User: I'm starting from an antibody Fv and its target, a type II toxin-antitoxin system VapC family toxin from Candidatus Pacearchaeota archaeon (possibly one domain of it). Numbering runs sequentially along each chain shown.
Target: MEDSVCLDTDILIDLLRNKQEVVKWINENQEKVTLATTIINVFELYCGIYNYEFPEKKIEAVEELLSTLIILDLSLDIVQNASKEYGKLRKEGQLIGNEDLLIGATAFSAGFVLKTNNKKHFERIKGLKLI
Starting HC and LC variable domains: VH: QVQLQESGAELVRPGASVKLSCKASGYTFTSPGINWVKQRPGQGLEWIGNIYILDGGTNYNQKFKDKATLTVDKSSNTAYIQLSSPTSEDSAVYYCTRFYSKVIYWGQGTTLTVSA VL: DIQLTQSPALMSASPGEKVTMTCSASSSVNPIYWYQQKPRSSPKPWIYLTSNLASGVPARFSGSGSGTSYSLTISSMEAEDAATYYCQQLLIFLQTFGGGTKLELK

Predicted structure:
């Protein structure tokens, strides 16, 4: 088992919705692995909350979850590496969304395996391990 | 403003079941879980478990799984901890806590004394 | 179970001294939280997410660390800082406390 796991936005959403597959995985792994998400994932969570008419109903639960995770920051070298990957993928005709690219680059730079349900997009990022 | 109001001090005999309460004023139906923490006199802090008022979901520290039962009354925003077959080792202050504004907010604590 | 070991269990410092106490985990941990507790009072949030000061905490306090090793530092001891300090790890479905460091005014 990898000892550093970054949770993608869709996994965080599944956890907030109490999806039993994710709950089971967390219970089996939370004492064995370091859990993180990226600042870009945090941005996506807050964007999702502010699409609701009553976002205050969800903010505390999201912030409680985030308090249990390392939040991986963006940096100049991560952005530069993500930009190089963007150019490579554009030339290959395999572009992915900019947020997914930044998420993947951030997890890769920190040495984290990315847990996601969206493996098709992230598998295009060479060197990033997925689960 | 969030307040956690815990029940008053309890003195019980060994074996007599006891139930402590924690009322969360200012609580909303999307609130984070209510946690319970034990502190024996002059000792450190032990997390017992938590419960979510909205759906009653619970998580327990394995050490306390056979000792503590966490329940909620959603209509009164009150969480409870019931201690089975108390012994002198259960004499402690019991705190309820919840996440608020990036930190964990603590109730005032309930002292439980289990007489010999 | 993850164990958090705080060191030292007991220490003394004179006003103006630099104080450092540690919290060591038995395995990799998520962010560490710190609490200050004075006699007959509930613990108060002190440091969250390893290095951020809770509201009202004096700037002389700081937190640092990563992996399995974390510390709380007071740059210049004040009499009011005498208290017991606990570290805590928050996991999604589990929380663990250290055993505490009692800091006394010398």
């Amino acid at each position: 088992m990898e000892d550093s796991v970054c949770l993608d936005t869709d996994i965080l959403i599944d956890l907030l919705r109490n999806k039993q597959e994710v709950v089971k995985w967390i219970n089996e792994n939370q004492e064995k692995v370091t859990l993180a998400t990226t600042i870009i994932n945090v941005f996506e969570l807050y964007c999702g909350i502010y699409n609701y008419e009553f976002p205050e109903k969800k903010i505390e639960a999201v912030e409680e979850l985030l308090s249990t995770l390392i939040i991986l920051d963006l940096s100049l070298d991560i952005v530069q590496n993500a930009s190089k990957e963007y150019g490579k993928l554009r030339k290959e005709g395999q572009l992915i969304g900019n947020e997914d690219l930044l998420i993947g680059a951030t997890a890769f730079s920190a040495g984290f395996v990315l847990k996601t349900n969206n493996k098709k997009h992230f598998e295009r990022i060479k060197g990033l391990k997925l689960i | 403003q969030v307040q956690l109001q815990e029940s008053g001090a309890e003195l019980v005999r060994p074996g007599a079941s006891v139930k402590l309460s924690c009322k969360a004023s200012g609580y909303t139906f999307t609130s984070p879980g209510i946690n319970w923490v034990k502190q024996r006199p002059g000792q450190g802090l032990e997390w017992i478990g938590n419960i979510y008022i909205l759906d009653g979901g619970t998580n327990y520290n394995q050490k306390f799984k056979d000792k503590a039962t966490l329940t909620v009354d959603k209509s009164s925003n009150t969480a409870y901890i019931q201690l089975s077959s108390p012994t002198s080792e259960d004499s402690a202050v019991y705190y309820c806590t919840r996440f608020y504004s990036k930190v964990i907010y603590w109730g005032q604590g309930t002292t439980l004394t289990v007489s010999a | 179970d993850i164990q958090l070991t705080q060191s030292p269990a007991l220490m003394s410092a004179s006003p103006g001294e630099k104080v450092t106490m540690t919290c060591s985990a038995s395995s990799s941990v998520n962010p560490i939280y710190w609490y200050q507790q004075k006699p007959r009072s509930s613990p108060k949030p002190w440091i969250y997410l390893t290095s951020n000061l809770a509201s009202g905490v004096p700037a002389r306090f700081s937190g640092s660390g990563s992996g399995t090793s974390y510390s709380l530092t007071i740059s210049s001891m004040e009499a009011e800082d005498a208290a017991t300090y606990y570290c805590q790890q928050l996991l999604i479905f589990l929380q663990t406390f250290g055993g505490g460091t009692k800091l006394e005014l010398k």
How does this design sit?

Model: The HC lies mostly against a helical stretch of the target. Its F99 packs on target E63, E64 and S67, R98 forms a salt bridge with E60, Y100 and P32 also touch E60, and the G33 backbone hydrogen-bonds to E64. The LC reaches a greasier area. I92 packs on target I26 and L65, and F93 on L15, V23, I26 and N27. L91 and L94 lie along E31, L90 meets T68, and P31 meets L69. LC D1 sits near target E31, a pairing of like charges. Structures and outcomes alike are computed, from modelled complexes judged at the interface, and not measured.

User: Take a mutant with three changes: HC F99→N in CDR-H3, LC S27→E in CDR-L1 and LC I92→A in CDR-L3. How does it fare?

Model: Its predicted affinity is much lower, so the starting design remains the working design. F99 covers target E63, E64 and S67, I92 fills in against I26 and L65, and S27 only grazes E31. With the changes, the model settles on no reliable docking. A likely reason is lost greasy bulk at 99 and 92, with E27 adding negative charge near E31, but the three can't be separated.

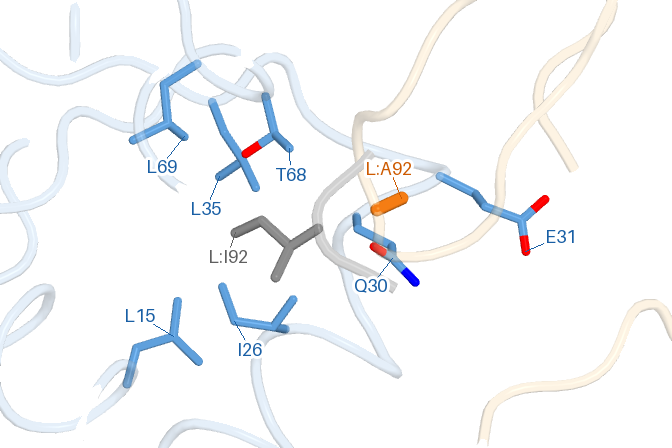
LC I92→A laid onto the earlier design's pose, with the old side chain gray, the new one orange and target residues including I26, Q30 and L69 blue. Only one of the repeated predictions is pictured each time, with dashes for its possible hydrogen bonds; only those that persist from model to model count as bonds in the text.

User: What does LC L94→F, in CDR-L3, do alone?

Model: Very little: predicted affinity is about unchanged, and the working design stays. L94 packs on target E31, and F94 does the same. Elsewhere, the HC T30 side chain loses its hydrogen bond to the backbone of target K57. The larger aromatic ring probably finds no new greasy partner here.

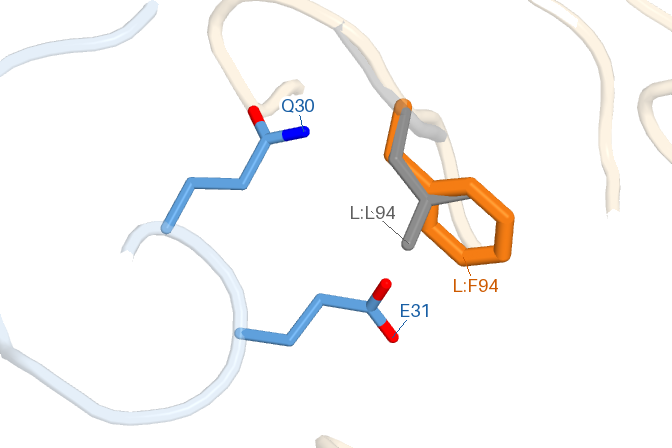
LC L94→F beside target Q30 and E31.

User: Next, HC F29→G in CDR-H1, LC N30→L in CDR-L1 and LC L90→D in CDR-L3, together.

Model: Much lower predicted affinity, so nothing is carried forward. N30 packs on target T68 and its side chain hydrogen-bonds to that residue's backbone. L90 also packs on T68, while F29 has no steady target contact. The mutant has no dependable modelled pose. L30 can't make N30's side-chain hydrogen bond, and D90 swaps a greasy group for a charged one. Either could plausibly hurt, but the blame can't be assigned.

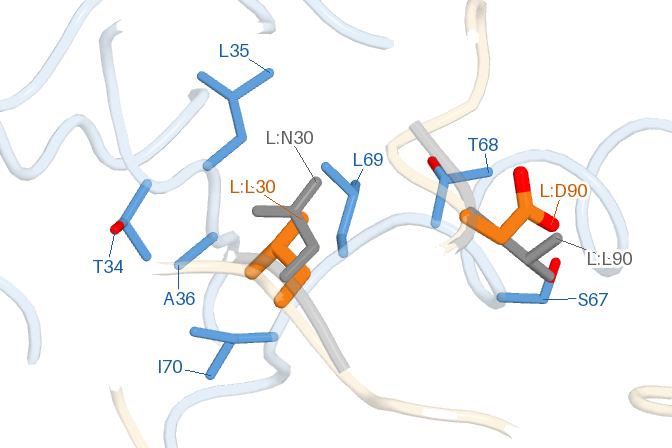
LC N30→L and L90→D laid onto the earlier design's pose, near target residues including S67, T68 and L69.

User: And HC G33→K in CDR-H1 with LC P31→I in CDR-L1 and LC I92→N in CDR-L3?

Model: Here predicted affinity is higher, and all three changes enter the working design. The pose shifts. N92 keeps its backbone hydrogen bond to target Q30, and its side chain adds hydrogen bonds to the backbones of Q30, V33 and L35. It also bonds backbone to backbone with T68, but gives up I92's packing on I26 and L65. K33 loses G33's backbone bond and just brushes E64; I31 leaves L69 and lightly touches S67.

HC T30 now packs on target E60, Y52 on N18 and K102 on E63, while F99 comes off S67. N92's polar side chain probably suits the exposed backbone groups it meets, though no single change has earned the credit.

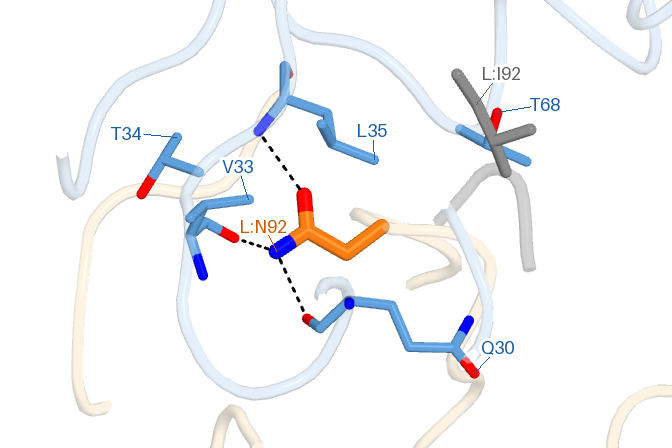
LC I92→N, with the old binder laid onto the new pose, near target Q30, V33, L35 and T68.

User: On that design, what about HC P32→I in CDR-H1 plus LC L90→F in CDR-L3?

Model: Predicted affinity is about unchanged, so the working design keeps P32 and L90. P32 has only a faint contact with target E64, and I32 has no steady one. L90 packs on S67, whereas F90 makes light contact with S67 and T68. LC I31 gains packing on S67 as HC T30 loses E60. These small exchanges may simply offset one another.

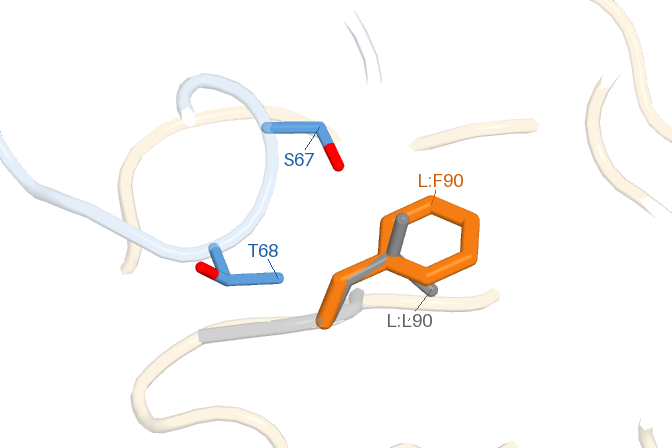
LC L90→F beside target S67 and T68.

User: HC Y52→H in CDR-H2 with LC L91→P in CDR-L3?

Model: That mutant drops to a much lower predicted affinity and is set aside. Y52 packs on target N18, and L91 on L69 and I70. After the changes, no trustworthy docking emerges. Proline offers less greasy bulk than leucine, and histidine is smaller than tyrosine, so lost packing is a reasonable inference, with the shares unknown.

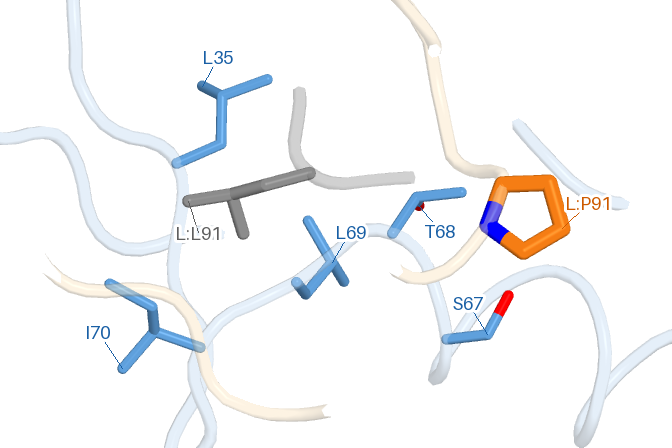
LC L91→P laid onto the earlier design's pose, near target residues including L69 and I70.

User: What happens with LC L90→R, in CDR-L3, by itself?

Model: Predicted affinity is much lower, and L90 stays in the working design. L90 packs on target S67; with R90 the model can't place the binder confidently. The likely problem is fitting a long, charged side chain where a compact greasy one sits in this pose.

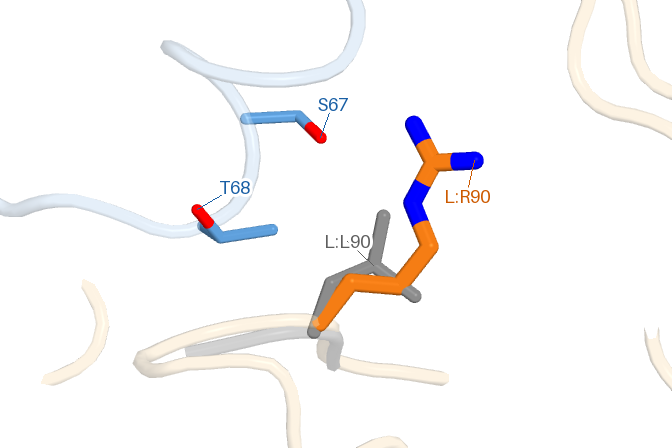
LC L90→R laid onto the earlier design's pose, near target S67 and T68.

User: Now LC V29→R in CDR-L1 with LC N92→I in CDR-L3.

Model: Predicted affinity is higher, so R29 and I92 join the working design, returning position 92 to its original residue. The pose shifts again. I92 packs on target L15, I26 and L65 and keeps the backbone hydrogen bond to Q30, but N92's other hydrogen bonds go. R29 packs on I70, where V29 had no steady contact.

HC F99 regains S67, while LC L91 picks up Q30 and F93 picks up L15. In exchange, HC Y52 and D55 let go of N18, and the LC N30 side chain loses the S67 backbone. Isoleucine's greasy surface suits its new neighbours, a probable contribution, but R29 arrives at the same time.

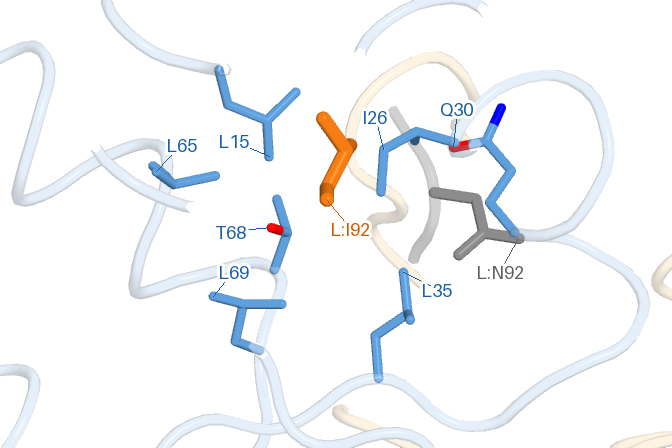
LC N92→I, with the old binder laid onto the new pose, near target residues including L15, I26 and L65.

User: On this new working design, what does LC L90→R do alone?

Model: It gives a higher predicted affinity, and R90 is carried forward. In the current pose L90 merely skims target S67 and T68. R90 forms a salt bridge with E64, hydrogen-bonds to S67 and packs on T68, and the LC Y33 side chain gains a hydrogen bond to the S67 backbone. Opposite charges meeting at E64 likely help. The same change fared badly on the earlier background, so its value appears to depend on the surrounding pose.

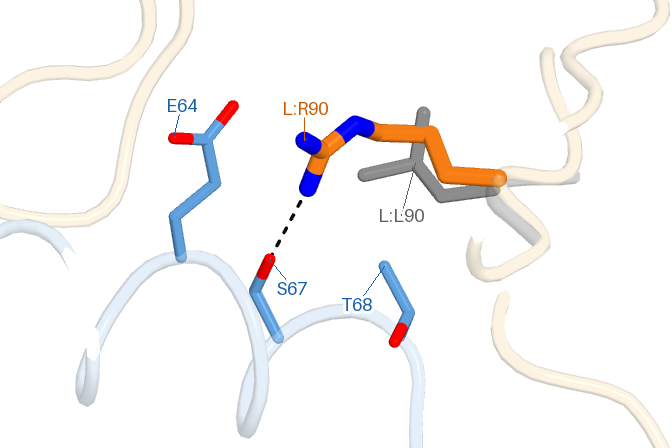
LC L90→R beside target E64, S67 and T68.

User: Try HC T30→Y in CDR-H1 with LC L91→T in CDR-L3.

Model: Predicted affinity is lower, and neither change is kept. T30 and Y30 both pack on target K57. T91 still packs on Q30, as L91 does, and adds a hydrogen bond to it. HC K33 gains a salt bridge with E64, but LC R90 loses its own, and F93 moves from L15 to Q30. LC L94 picks up Q30 too. Giving up greasy contact for polar contact may be a poor bargain, though the pair isn't separated here.

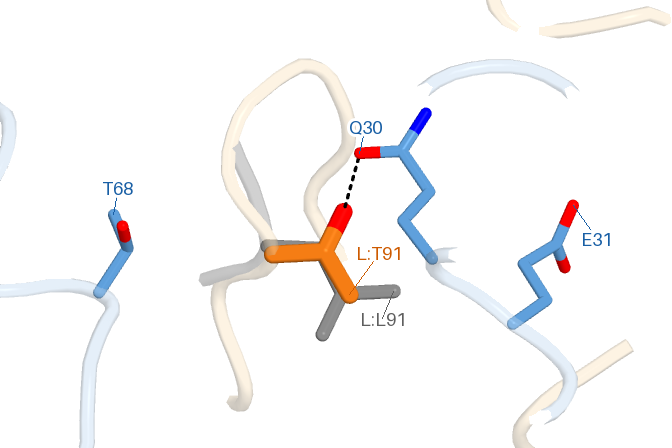
LC L91→T near target Q30, E31 and T68.

User: HC T30→Y again, this time with HC F99→Y in CDR-H3?

Model: Lower predicted affinity once more, so the working design is unchanged. Y30 keeps T30's packing on target K57, and Y99 keeps F99's on E63, E64 and S67. The recorded losses are on the LC, where R29 leaves F112 and R90 leaves T68. Tyrosine's added polarity at 99 might cost something, but the direct contacts don't show it.

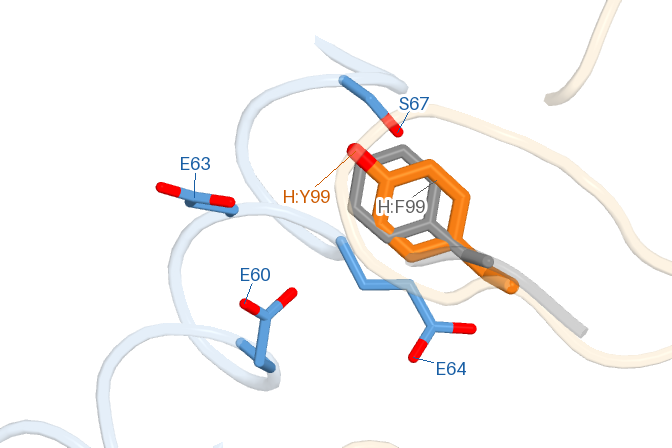
HC F99→Y beside target E60, E63, E64 and S67.

User: HC F99→K in CDR-H3 with LC L91→D in CDR-L3?

Model: Much lower predicted affinity; both original residues stay. F99 packs on target E63, E64 and S67, and L91 on Q30, but the mutant yields no convincing pose. K99 would bring a charge opposite to the nearby glutamates, so charge alone doesn't account for the drop. Loss of greasy surface at both positions is a plausible cause, not an isolated one.

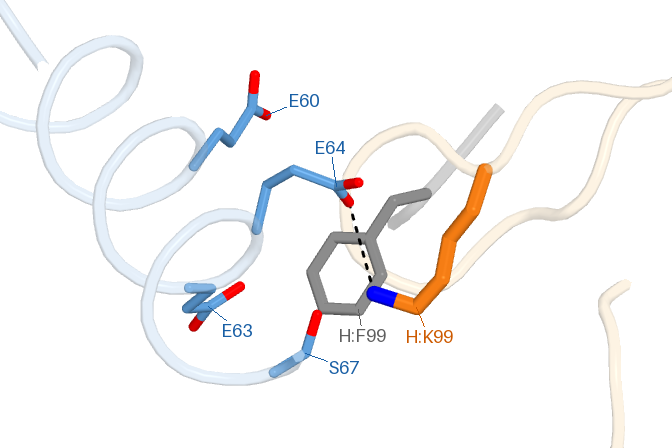
HC F99→K beside target E60, E63, E64 and S67.

User: What about HC K33→G in CDR-H1, HC F99→Y in CDR-H3 and LC N30→R in CDR-L1?

Model: Predicted affinity is lower, and the working design holds. K33 packs on target E64, while G33 hardly reaches it. Y99 repeats F99's contacts. R30's side chain gains hydrogen bonds to the backbones of Q30 and E31, where N30 has no steady contact, yet that doesn't rescue the mutant. Removing a positive charge facing E64 may contribute, but the changes come as a set.

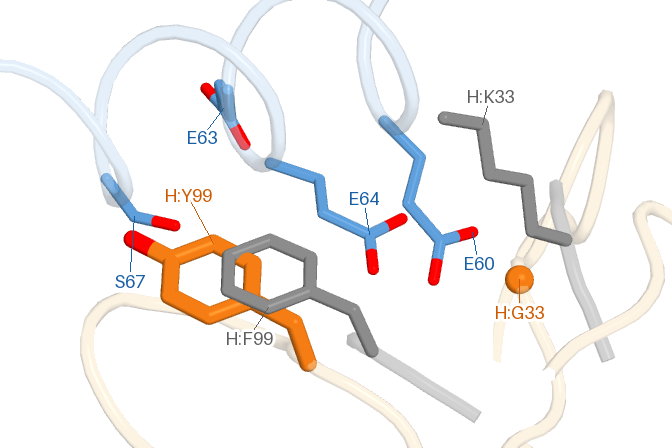
HC K33→G and F99→Y near target E60, E63, E64 and S67.

User: LC L49→I in CDR-L2 and LC L94→I in CDR-L3, together?

Model: About unchanged in predicted affinity, so neither is adopted. L49 has a marginal contact with target S67, and I49 has no steady one. L94 packs on E31; I94 packs on E31 and Q30. HC T30 also gains E60, LC I31 gains T68, and F93 gains Q30. Leucine and isoleucine are similar in size and greasiness, which fits the flat result.

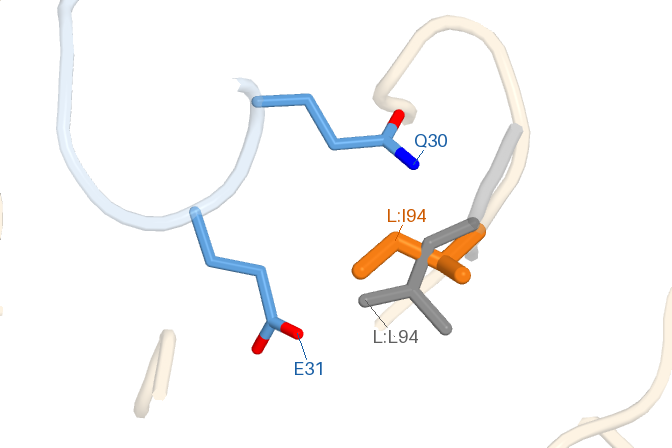
LC L94→I beside target Q30 and E31.

User: HC F99→G in CDR-H3 with LC R29→Q in CDR-L1?

Model: This mutant has lower predicted affinity, leaving F99 and R29 in place. F99's packing on target E63, E64 and S67 shrinks to a trace of contact with E64 at G99. R29 packs on T34, I70 and F112, whereas Q29 holds nothing steadily. HC P32 gains E64, and Y100 gains E63 and E64, but LC R90 loses its bonds to E64 and S67, and Y33 loses the S67 backbone. Two smaller side chains probably leave too much uncovered, in unknown proportion.

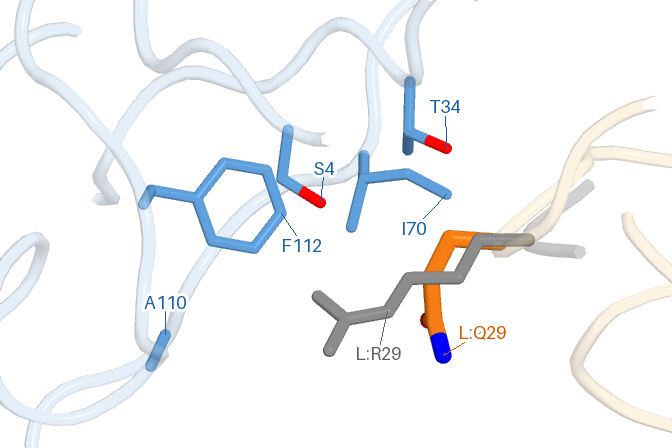
LC R29→Q near target residues including T34, I70 and F112.

User: And LC L91→T, in CDR-L3, entirely alone?

Model: Predicted affinity is much lower, so L91 stays. The contacts don't explain this: T91 still packs on target Q30 and hydrogen-bonds to it, HC K33 gains a salt bridge with E64, LC I92 gains L35 and F93 gains Q30. The drop does belong to this one change. Leucine's larger greasy side chain may matter in a way the contact list misses.

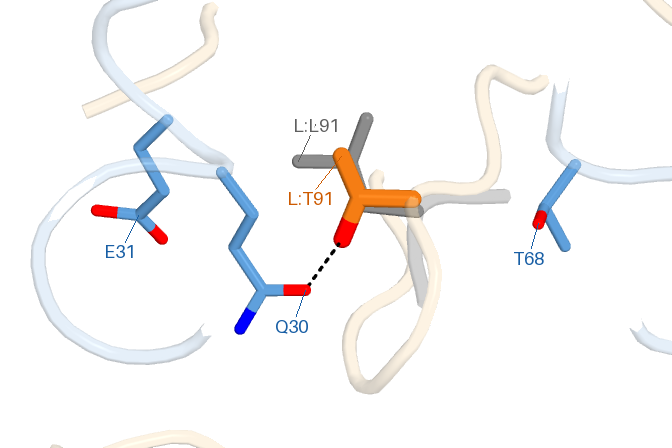
LC L91→T near target Q30, E31 and T68.

User: How about HC G57→F, in CDR-H2, alone?

Model: Predicted affinity is about unchanged, and G57 remains. G57 has no steady target contact, while F57 packs on target N18 and V23. Added aromatic contact isn't enough by itself; perhaps this edge of the interface contributes little.

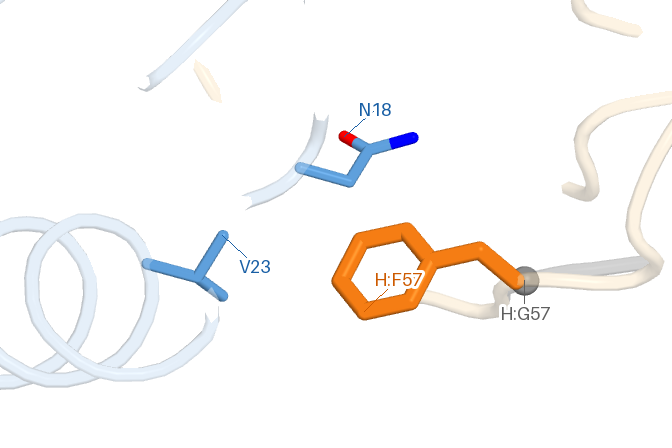
HC G57→F beside target N18 and V23.

User: Which design is best overall, and what does this target want from a binder?

Model: The best is the working design set by LC L90→R, with much higher predicted affinity than the start. It differs from the start by HC G33→K and LC V29→R, P31→I and L90→R.
Final HC and LC variable domains: VH: QVQLQESGAELVRPGASVKLSCKASGYTFTSPKINWVKQRPGQGLEWIGNIYILDGGTNYNQKFKDKATLTVDKSSNTAYIQLSSPTSEDSAVYYCTRFYSKVIYWGQGTTLTVSA VL: DIQLTQSPALMSASPGEKVTMTCSASSSRNIIYWYQQKPRSSPKPWIYLTSNLASGVPARFSGSGSGTSYSLTISSMEAEDAATYYCQQRLIFLQTFGGGTKLELK

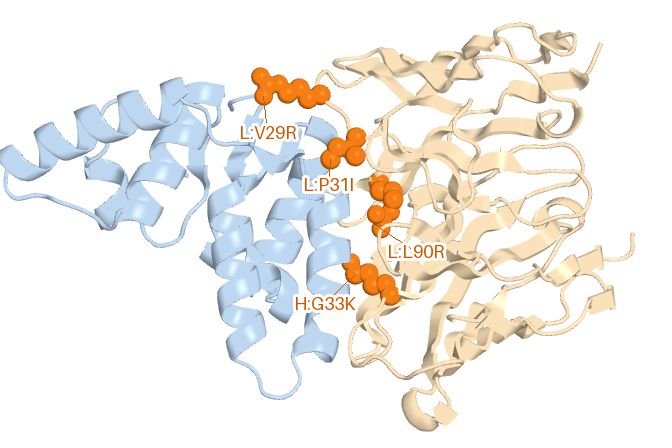
The whole final complex, target pale blue and binder pale orange, with the side chains that differ from the start as orange spheres.

The predictions favor greasy side chains from the LC's CDR-L3. L91 has the clearest case: threonine alone is costly, and the sets containing proline or aspartate also fall. I92 suits target I26, L65 and L69 in the final pose, although asparagine was part of an improving set in another pose. F93 fills the area around L15, V23, I26 and N27 but was never varied. L94 looks forgiving, since phenylalanine and isoleucine change little.

Facing the target's glutamates, positive charge can pay. R90 is the isolated example, reaching E64 and S67, but only once the pose suits it. K33 on the HC, and R29 and I31 on the LC, arrived in improving sets, so their separate worth is unproven. On the HC, F99 is best left as phenylalanine: sets with asparagine, lysine, tyrosine or glycine there all decline, though none tests it alone.

Be wary of new acidic residues on the LC near this glutamate-rich surface; every set containing one fell sharply, always alongside other changes. And don't count contacts as gains in themselves: F57 adds packing without predicted benefit, and T91 adds a hydrogen bond yet does much worse.